The target is a BON domain-containing protein from Planctomycetaceae, possibly a single domain of a longer chain. The site comprises its N-terminal loop, nearby helix and strand residues, and two further loops.

Target sequence: MSATLFVPGPEVLAEQIELAVQSKTGGRVRGLRVHVIDGCVIISGRTSTYYNKQLVTHAAMEAADDALVMNEVEVC

Starting nanobody: QVQLQESGGGLVQAGGSLRLSCAASGGVSGIYGVAWFRQAPGKAREFAAGINLYFGNTDYEDSVKGRFTISRDNAKNTMYLQMNSLKPEDTAVYYCAASTRRGSGARLEEEEYDYWGKGTQVTVSS

Computed backbone of the complex, before any changes:
Amino acid sequence: MSATLFVPGPEVLAEQIELAVQSKTGGRVRGLRVHVIDGCVIISGRTSTYYNKQLVTHAAMEAADDALVMNEVEVC
Amino acid sequence: QVQLQESGGGLVQAGGSLRLSCAASGGVSGIYGVAWFRQAPGKAREFAAGINLYFGNTDYEDSVKGRFTISRDNAKNTMYLQMNSLKPEDTAVYYCAASTRRGSGARLEEEEYDYWGKGTQVTVSS
């Protein structure tokens, strides 16, 4: 009898985004962290190409409708 | 088809605390936003506190910031308003409101909340 009327919260969303990013980038983002704070999705980590950094943004936007994405992944 | 029921109101002395509860029930899922509005005697109903459940952000009317805290318990389909350091001007009927609209805002226009409770009276005496 415990149907949940409230949508899952930001921790679940962060997990969903992390999985989407890992899948899209083939695991090429090291130290990946996703935080959902104040309506903003903040993503950090390290990767070797700007192409992989751009894939992070695409994956996050696909996983979280209408999110403001701050892609702080470093290319190094 | 969502029903909201407030509880926890009552009479309290200035400086005191109350916790309001808002239990949601019904057959419709997908509540993205919840808020508390209040209506003092002879005044329009005004926003007090809100939360976007999807992103977790909150918003508060300036006069209650630091004293009121909105929270939720998803397993119980219940929202809470913890009210501390109450003042006589906090005297009002408090209404729980819910929205199924997707978006990132924690404070919506009154018309954007689809479901409303019947209200619970909070009276703060000097």

Numbering runs sequentially along each chain, without an antibody scheme. All structures here are predictions, and every binding outcome is computed from them rather than measured. Each round edits the baseline, the best nanobody so far.

## Round 1: positions 26, 53 and 56

Gly26→Ile in CDR1, with Leu53→Tyr and Gly56→Tyr in CDR2, lowers predicted affinity. Originally, Leu53 rests against target Phe6, while the glycines graze target Leu5 and Pro10. The added bulk may crowd the interface, but the new complex is too uncertain to interpret.

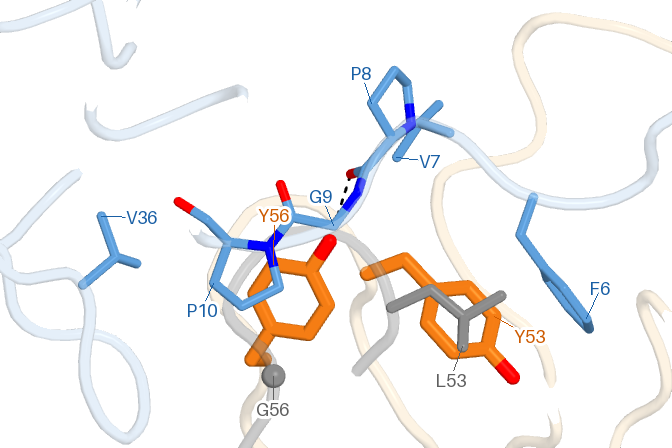
Leu53→Tyr and Gly56→Tyr near target Phe6 and Pro10, with old side chains gray, new ones orange and target residues blue. Each close-up shows one of several predicted models, with close polar atoms joined by dashes; the text goes by what most predictions agree on, which may be fewer bonds.

## Round 2: positions 55 to 57

With Phe55→Lys, Gly56→Asn and Asn57→Val in CDR2, predicted affinity is lower. Phe55 normally lies against target Leu13, Gly39 and Ala67, a largely nonpolar patch that probably suits lysine poorly. Again, no reliable binding arrangement emerges.

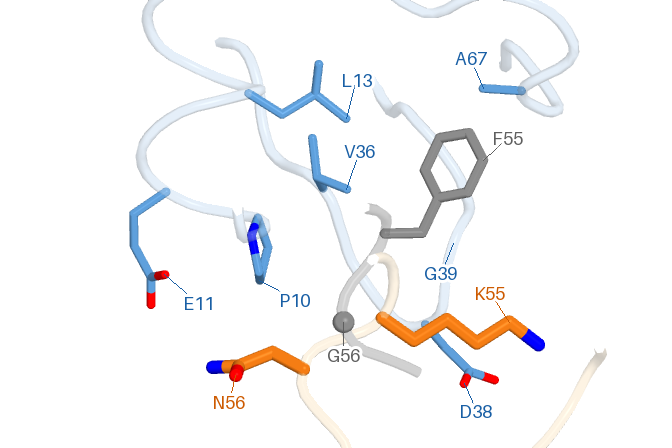
Phe55→Lys and Gly56→Asn near target Pro10, Leu13, Gly39 and Ala67.

## Round 3: positions 54, 103 and 105

Tyr54→Leu in CDR2, with Gly103→Asn and Gly105→Arg in CDR3, makes predicted affinity much higher. Leu54 retains tyrosine's contacts with target Val7 and Leu13. Neither glycine engaged the target steadily, but Asn103 now brushes target Asp65 and Asp66, and Arg105 forms a salt bridge with Asp66. Charge pairing plausibly helps, though no edit is tested alone. All three enter the baseline.

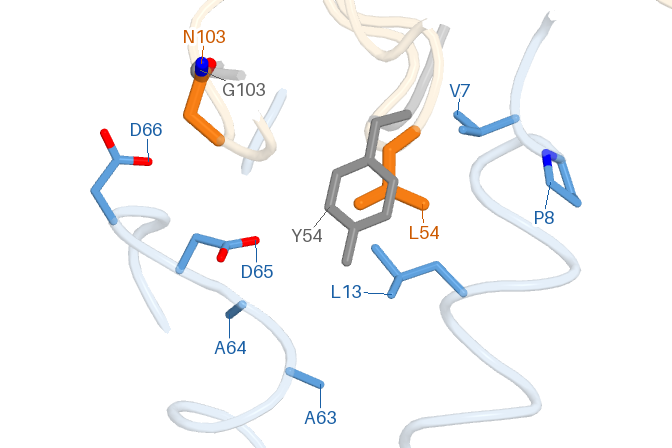
Tyr54→Leu and Gly103→Asn near target Val7, Leu13, Asp65 and Asp66.

## Round 4: positions 29 and 54

Ser29→Leu in CDR1, paired with Leu54→Gly, gives lower predicted affinity. Position 29 remains peripheral, while Gly54 only skims target Val7 and Leu13, which leucine covered. Removing that side chain probably leaves nonpolar surface unfilled.

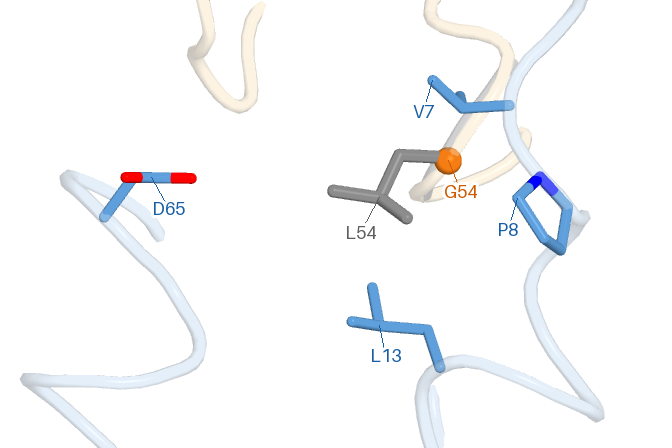
Leu54→Gly near target Val7 and Leu13.

## Round 5: position 54

After Leu54→Arg alone, predicted affinity is higher. Arginine gives up target Val7 but keeps Leu13, adding a hydrogen bond to the target's Ala63 backbone and a salt bridge with Asp65. Its long stem and charged tip seem suited to this boundary between nonpolar and acidic surface. Arg54 is carried forward.

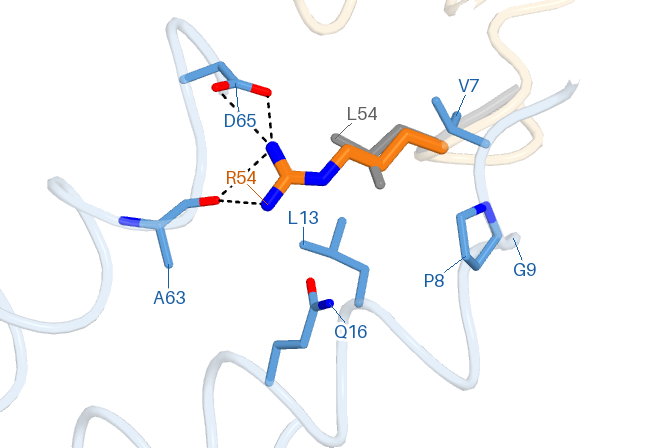
Leu54→Arg near target Val7, Leu13, Ala63 and Asp65.

## Round 6: position 34

Val34→Leu in CDR1 leaves predicted affinity about the same. Both side chains touch target Phe6, so the extra carbon apparently adds little. The baseline keeps valine.

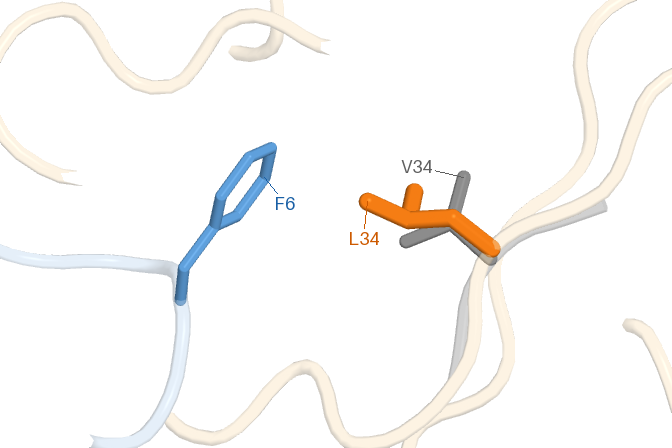
Val34→Leu beside target Phe6.

## Round 7: position 26

Predicted affinity is essentially unchanged by Gly26→Gln. Like glycine, glutamine only grazes target Leu5, finding no hydrogen-bond partner on the target. Glycine stays.

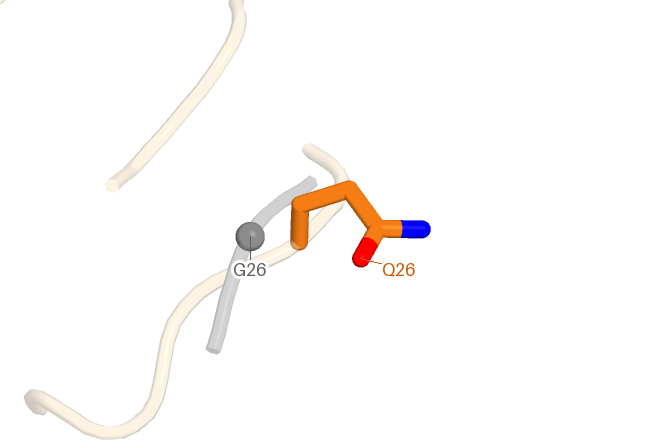
Gly26→Gln, with no target residue close enough to draw.

## Round 8: positions 31, 53 and 56

Ile31→Leu in CDR1, together with Leu53→Tyr and Gly56→Tyr, makes predicted affinity much lower. Positions 31 and 53 keep their partners, and Tyr56 gains contact with target Gly9 and Pro10. However, the binder's framework residues Arg72 and Asn74 lose target Phe6, and Asn74 loses its hydrogen bond to the target's Val7 backbone. The larger side chains may displace the N-terminal loop.

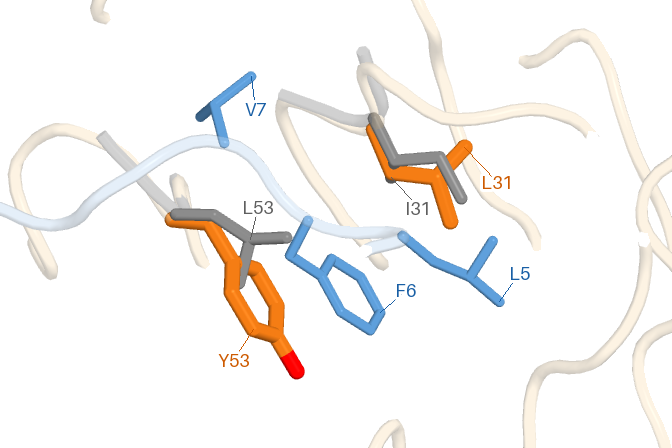
Ile31→Leu and Leu53→Tyr near target Leu5, Phe6 and Val7.

## Round 9: positions 28, 54 and 57

Combining Val28→Ile in CDR1 with Arg54→Tyr and Asn57→Ser yields much lower predicted affinity. Tyr54 touches target Val7 and Leu13 and hydrogen-bonds to Gln16, but loses arginine's links to Ala63 and Asp65. Ser57 has a looser hold on target Asp38 and Gly39, and Ile28 stays marginal. The lost salt bridge is a likely contributor.

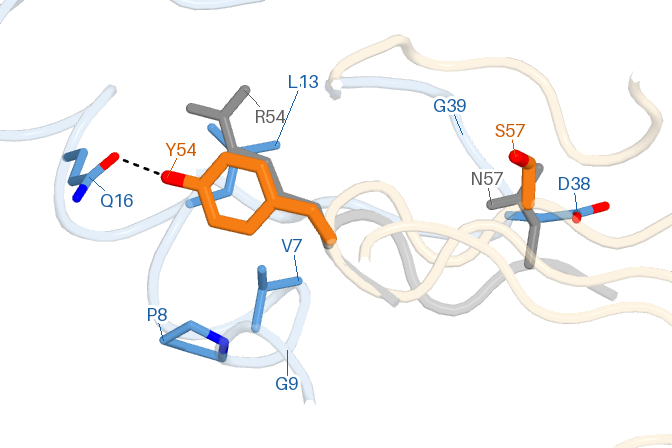
Arg54→Tyr and Asn57→Ser near target Leu13, Gln16, Asp38 and Gly39.

## Round 10: positions 28, 57 and 102

For Val28→Phe, Asn57→Leu and CDR3's Arg102→Gln, predicted affinity is lower. Phe28 merely brushes the target's N-terminal loop, and Leu57 preserves asparagine's contacts. Gln102 still touches target Asp65 but, being neutral, cannot keep the salt bridge, which may explain the decline.

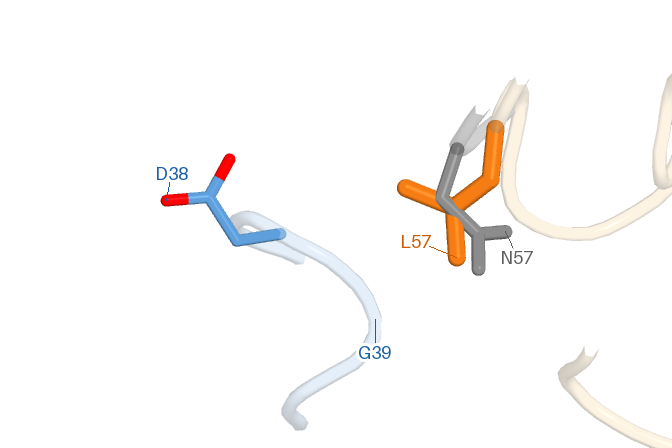
Asn57→Leu beside target Asp38 and Gly39.

## Round 11: positions 31, 32 and 53

Ile31→Phe and Tyr32→Phe in CDR1, plus Leu53→Val, leave predicted affinity much lower. All three positions keep their partners along target Leu5 to Val7, so local contacts do not explain the drop. Farther away, binder Ser104 loses hold of target Asp66 and Ala67.

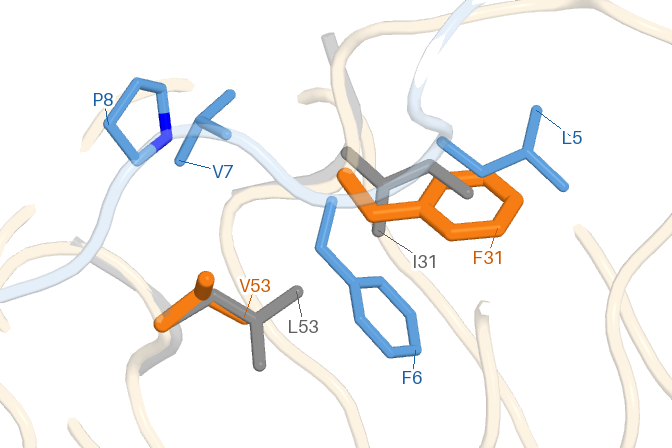
Ile31→Phe and Leu53→Val near target Leu5, Phe6 and Val7.

## Round 12: positions 55 and 105

Predicted affinity is much lower with Phe55→Gln and Arg105→Ile. Gln55 retains target Leu13 and gains hydrogen bonds to the backbone of Gly39 and Ala64, but no longer covers Val36 or Ala67. Ile105 forfeits the salt bridge with target Asp66. Either loss could be responsible.

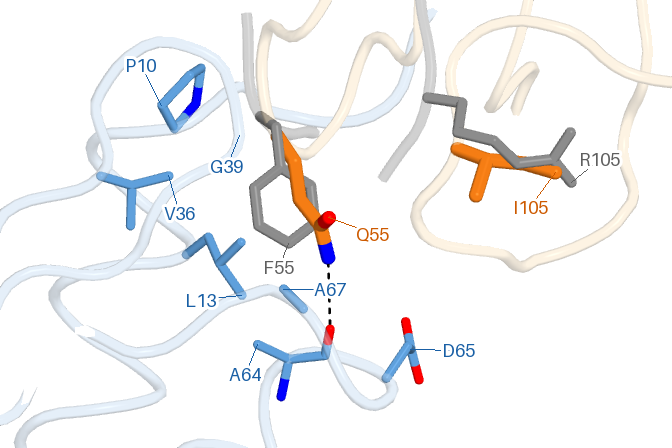
Phe55→Gln and Arg105→Ile with target Leu13, Val36, Ala64 and Asp65.

## Round 13: position 34

Val34→Ser makes no appreciable difference to predicted affinity, and the baseline stands. The smaller serine loses contact with target Phe6. Since leucine was also neutral, this contact seems dispensable.

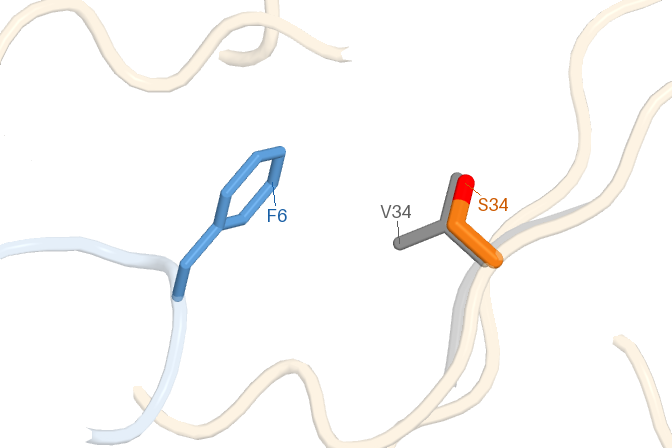
Val34→Ser near target Phe6.

## Round 14: positions 29 and 53

Ser29→Ile with Leu53→Gln results in much lower predicted affinity. Ile29 remains peripheral, while Gln53 still meets target Phe6, now offering a polar amide to a nonpolar ring. Binder Gly30, Asn74 and Asn77 lose hydrogen bonds to the target's backbone, suggesting that its N-terminal loop sits less well.

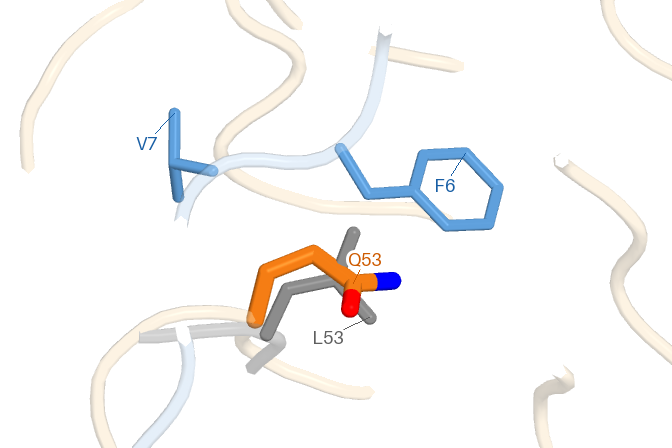
Leu53→Gln near target Phe6 and Val7.

## Round 15: position 55

Phe55→Asp alone makes predicted affinity much lower. Phenylalanine spans target Leu13, Val36, Gly39, Ala64 and Ala67, whereas aspartate engages only Gly39. A short, negative side chain probably leaves this hydrophobic patch unfilled and may be repelled by nearby target aspartates.

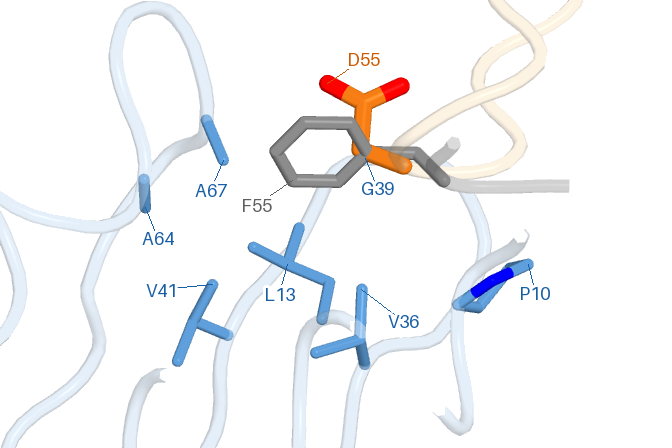
Phe55→Asp near target Leu13, Val36, Gly39, Ala64 and Ala67.

## Round 16: positions 31 and 32

With Ile31→Val and Tyr32→Ser, predicted affinity holds about level, so neither is adopted. Val31 loses side-chain contact with target Leu5 but keeps the backbone hydrogen bonds to Leu5 and Val7. Ser32 still touches target Val7. Large side chains appear unnecessary here.

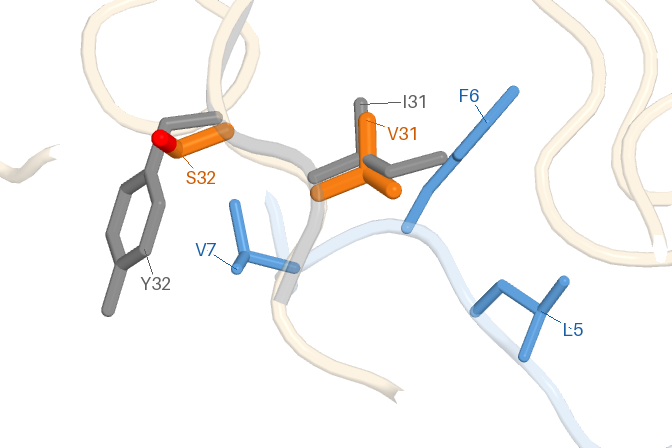
Ile31→Val and Tyr32→Ser near target Leu5, Phe6 and Val7.

## Round 17: positions 28 and 29

Val28→Trp and Ser29→Leu together give higher predicted affinity. Previously marginal, both positions now form backbone hydrogen bonds with target Ala3. Trp28 lies against target Phe6 and Leu29 against Ala3, while binder Gly30 and Ile31 release their hydrogen bonds to target Leu5. This rearranged grip may shelter the Phe6 ring better, though neither edit is isolated. Both join the baseline.

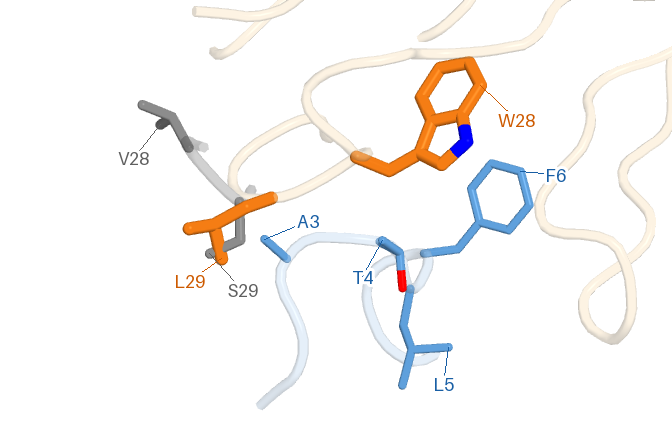
Val28→Trp and Ser29→Leu near target Ala3 to Phe6, with the old binder laid onto the new pose.

## Round 18: position 32

Following Tyr32→Trp, predicted affinity is much lower. Tryptophan only grazes target Val7, where tyrosine sat firmly. Binder Arg54 also switches from target Ala63 and Asp65 to Pro8 and Gln16, losing its salt bridge. The larger ring may disturb the neighbouring CDR2.

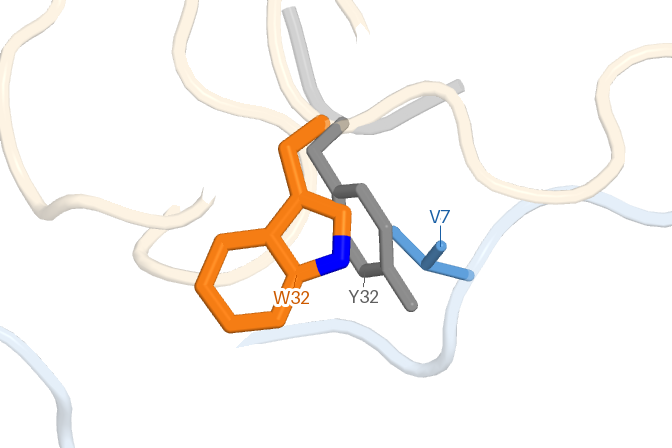
Tyr32→Trp beside target Val7.

## What the target wants

The best design comes from round 17 and carries Val28→Trp, Ser29→Leu, Tyr54→Arg, Gly103→Asn and Gly105→Arg. Its interface is confidently modelled, and its predicted affinity is much higher than at the start.

Final nanobody: QVQLQESGGGLVQAGGSLRLSCAASGGWLGIYGVAWFRQAPGKAREFAAGINLRFGNTDYEDSVKGRFTISRDNAKNTMYLQMNSLKPEDTAVYYCAASTRRNSRARLEEEEYDYWGKGTQVTVSS

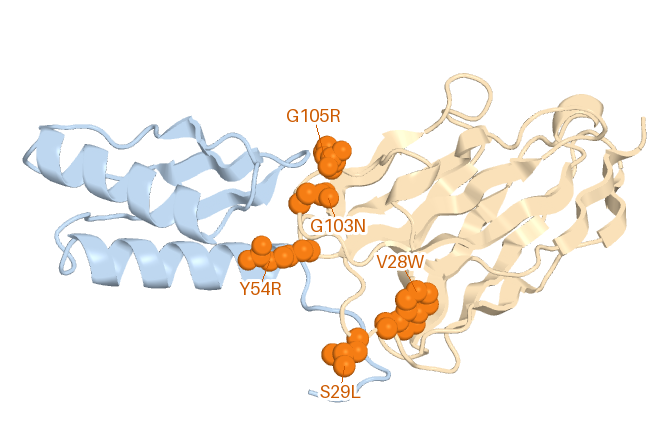
The final complex, with the target pale blue, the binder pale orange and side chains that differ from the start as orange spheres.

The predictions favor a binder that wraps the target's N-terminal loop, fills its hydrophobic patch and pairs with its acidic loop. Target Phe6 is surrounded by binder Trp28, Leu53 and framework Arg72 and Met79, while Trp28 and Leu29 hold target Ala3 through their backbones. Leucine looks safest at 53, although its replacements always came with other edits.

At binder position 55, the predictions favor a large hydrophobic ring against target Leu13, Val36, Ala64 and Ala67. They favor arginines at 54 and 102 facing target Asp65, and at 105 facing Asp66, with the clearest evidence for 54.

Binder position 34 tolerates varied side chains, and 26 accepts glutamine, without predicted gain. The changes to avoid are polar or charged residues at 55, tryptophan at 32, loss of the interface arginines and, more tentatively, tyrosines at both 53 and 56.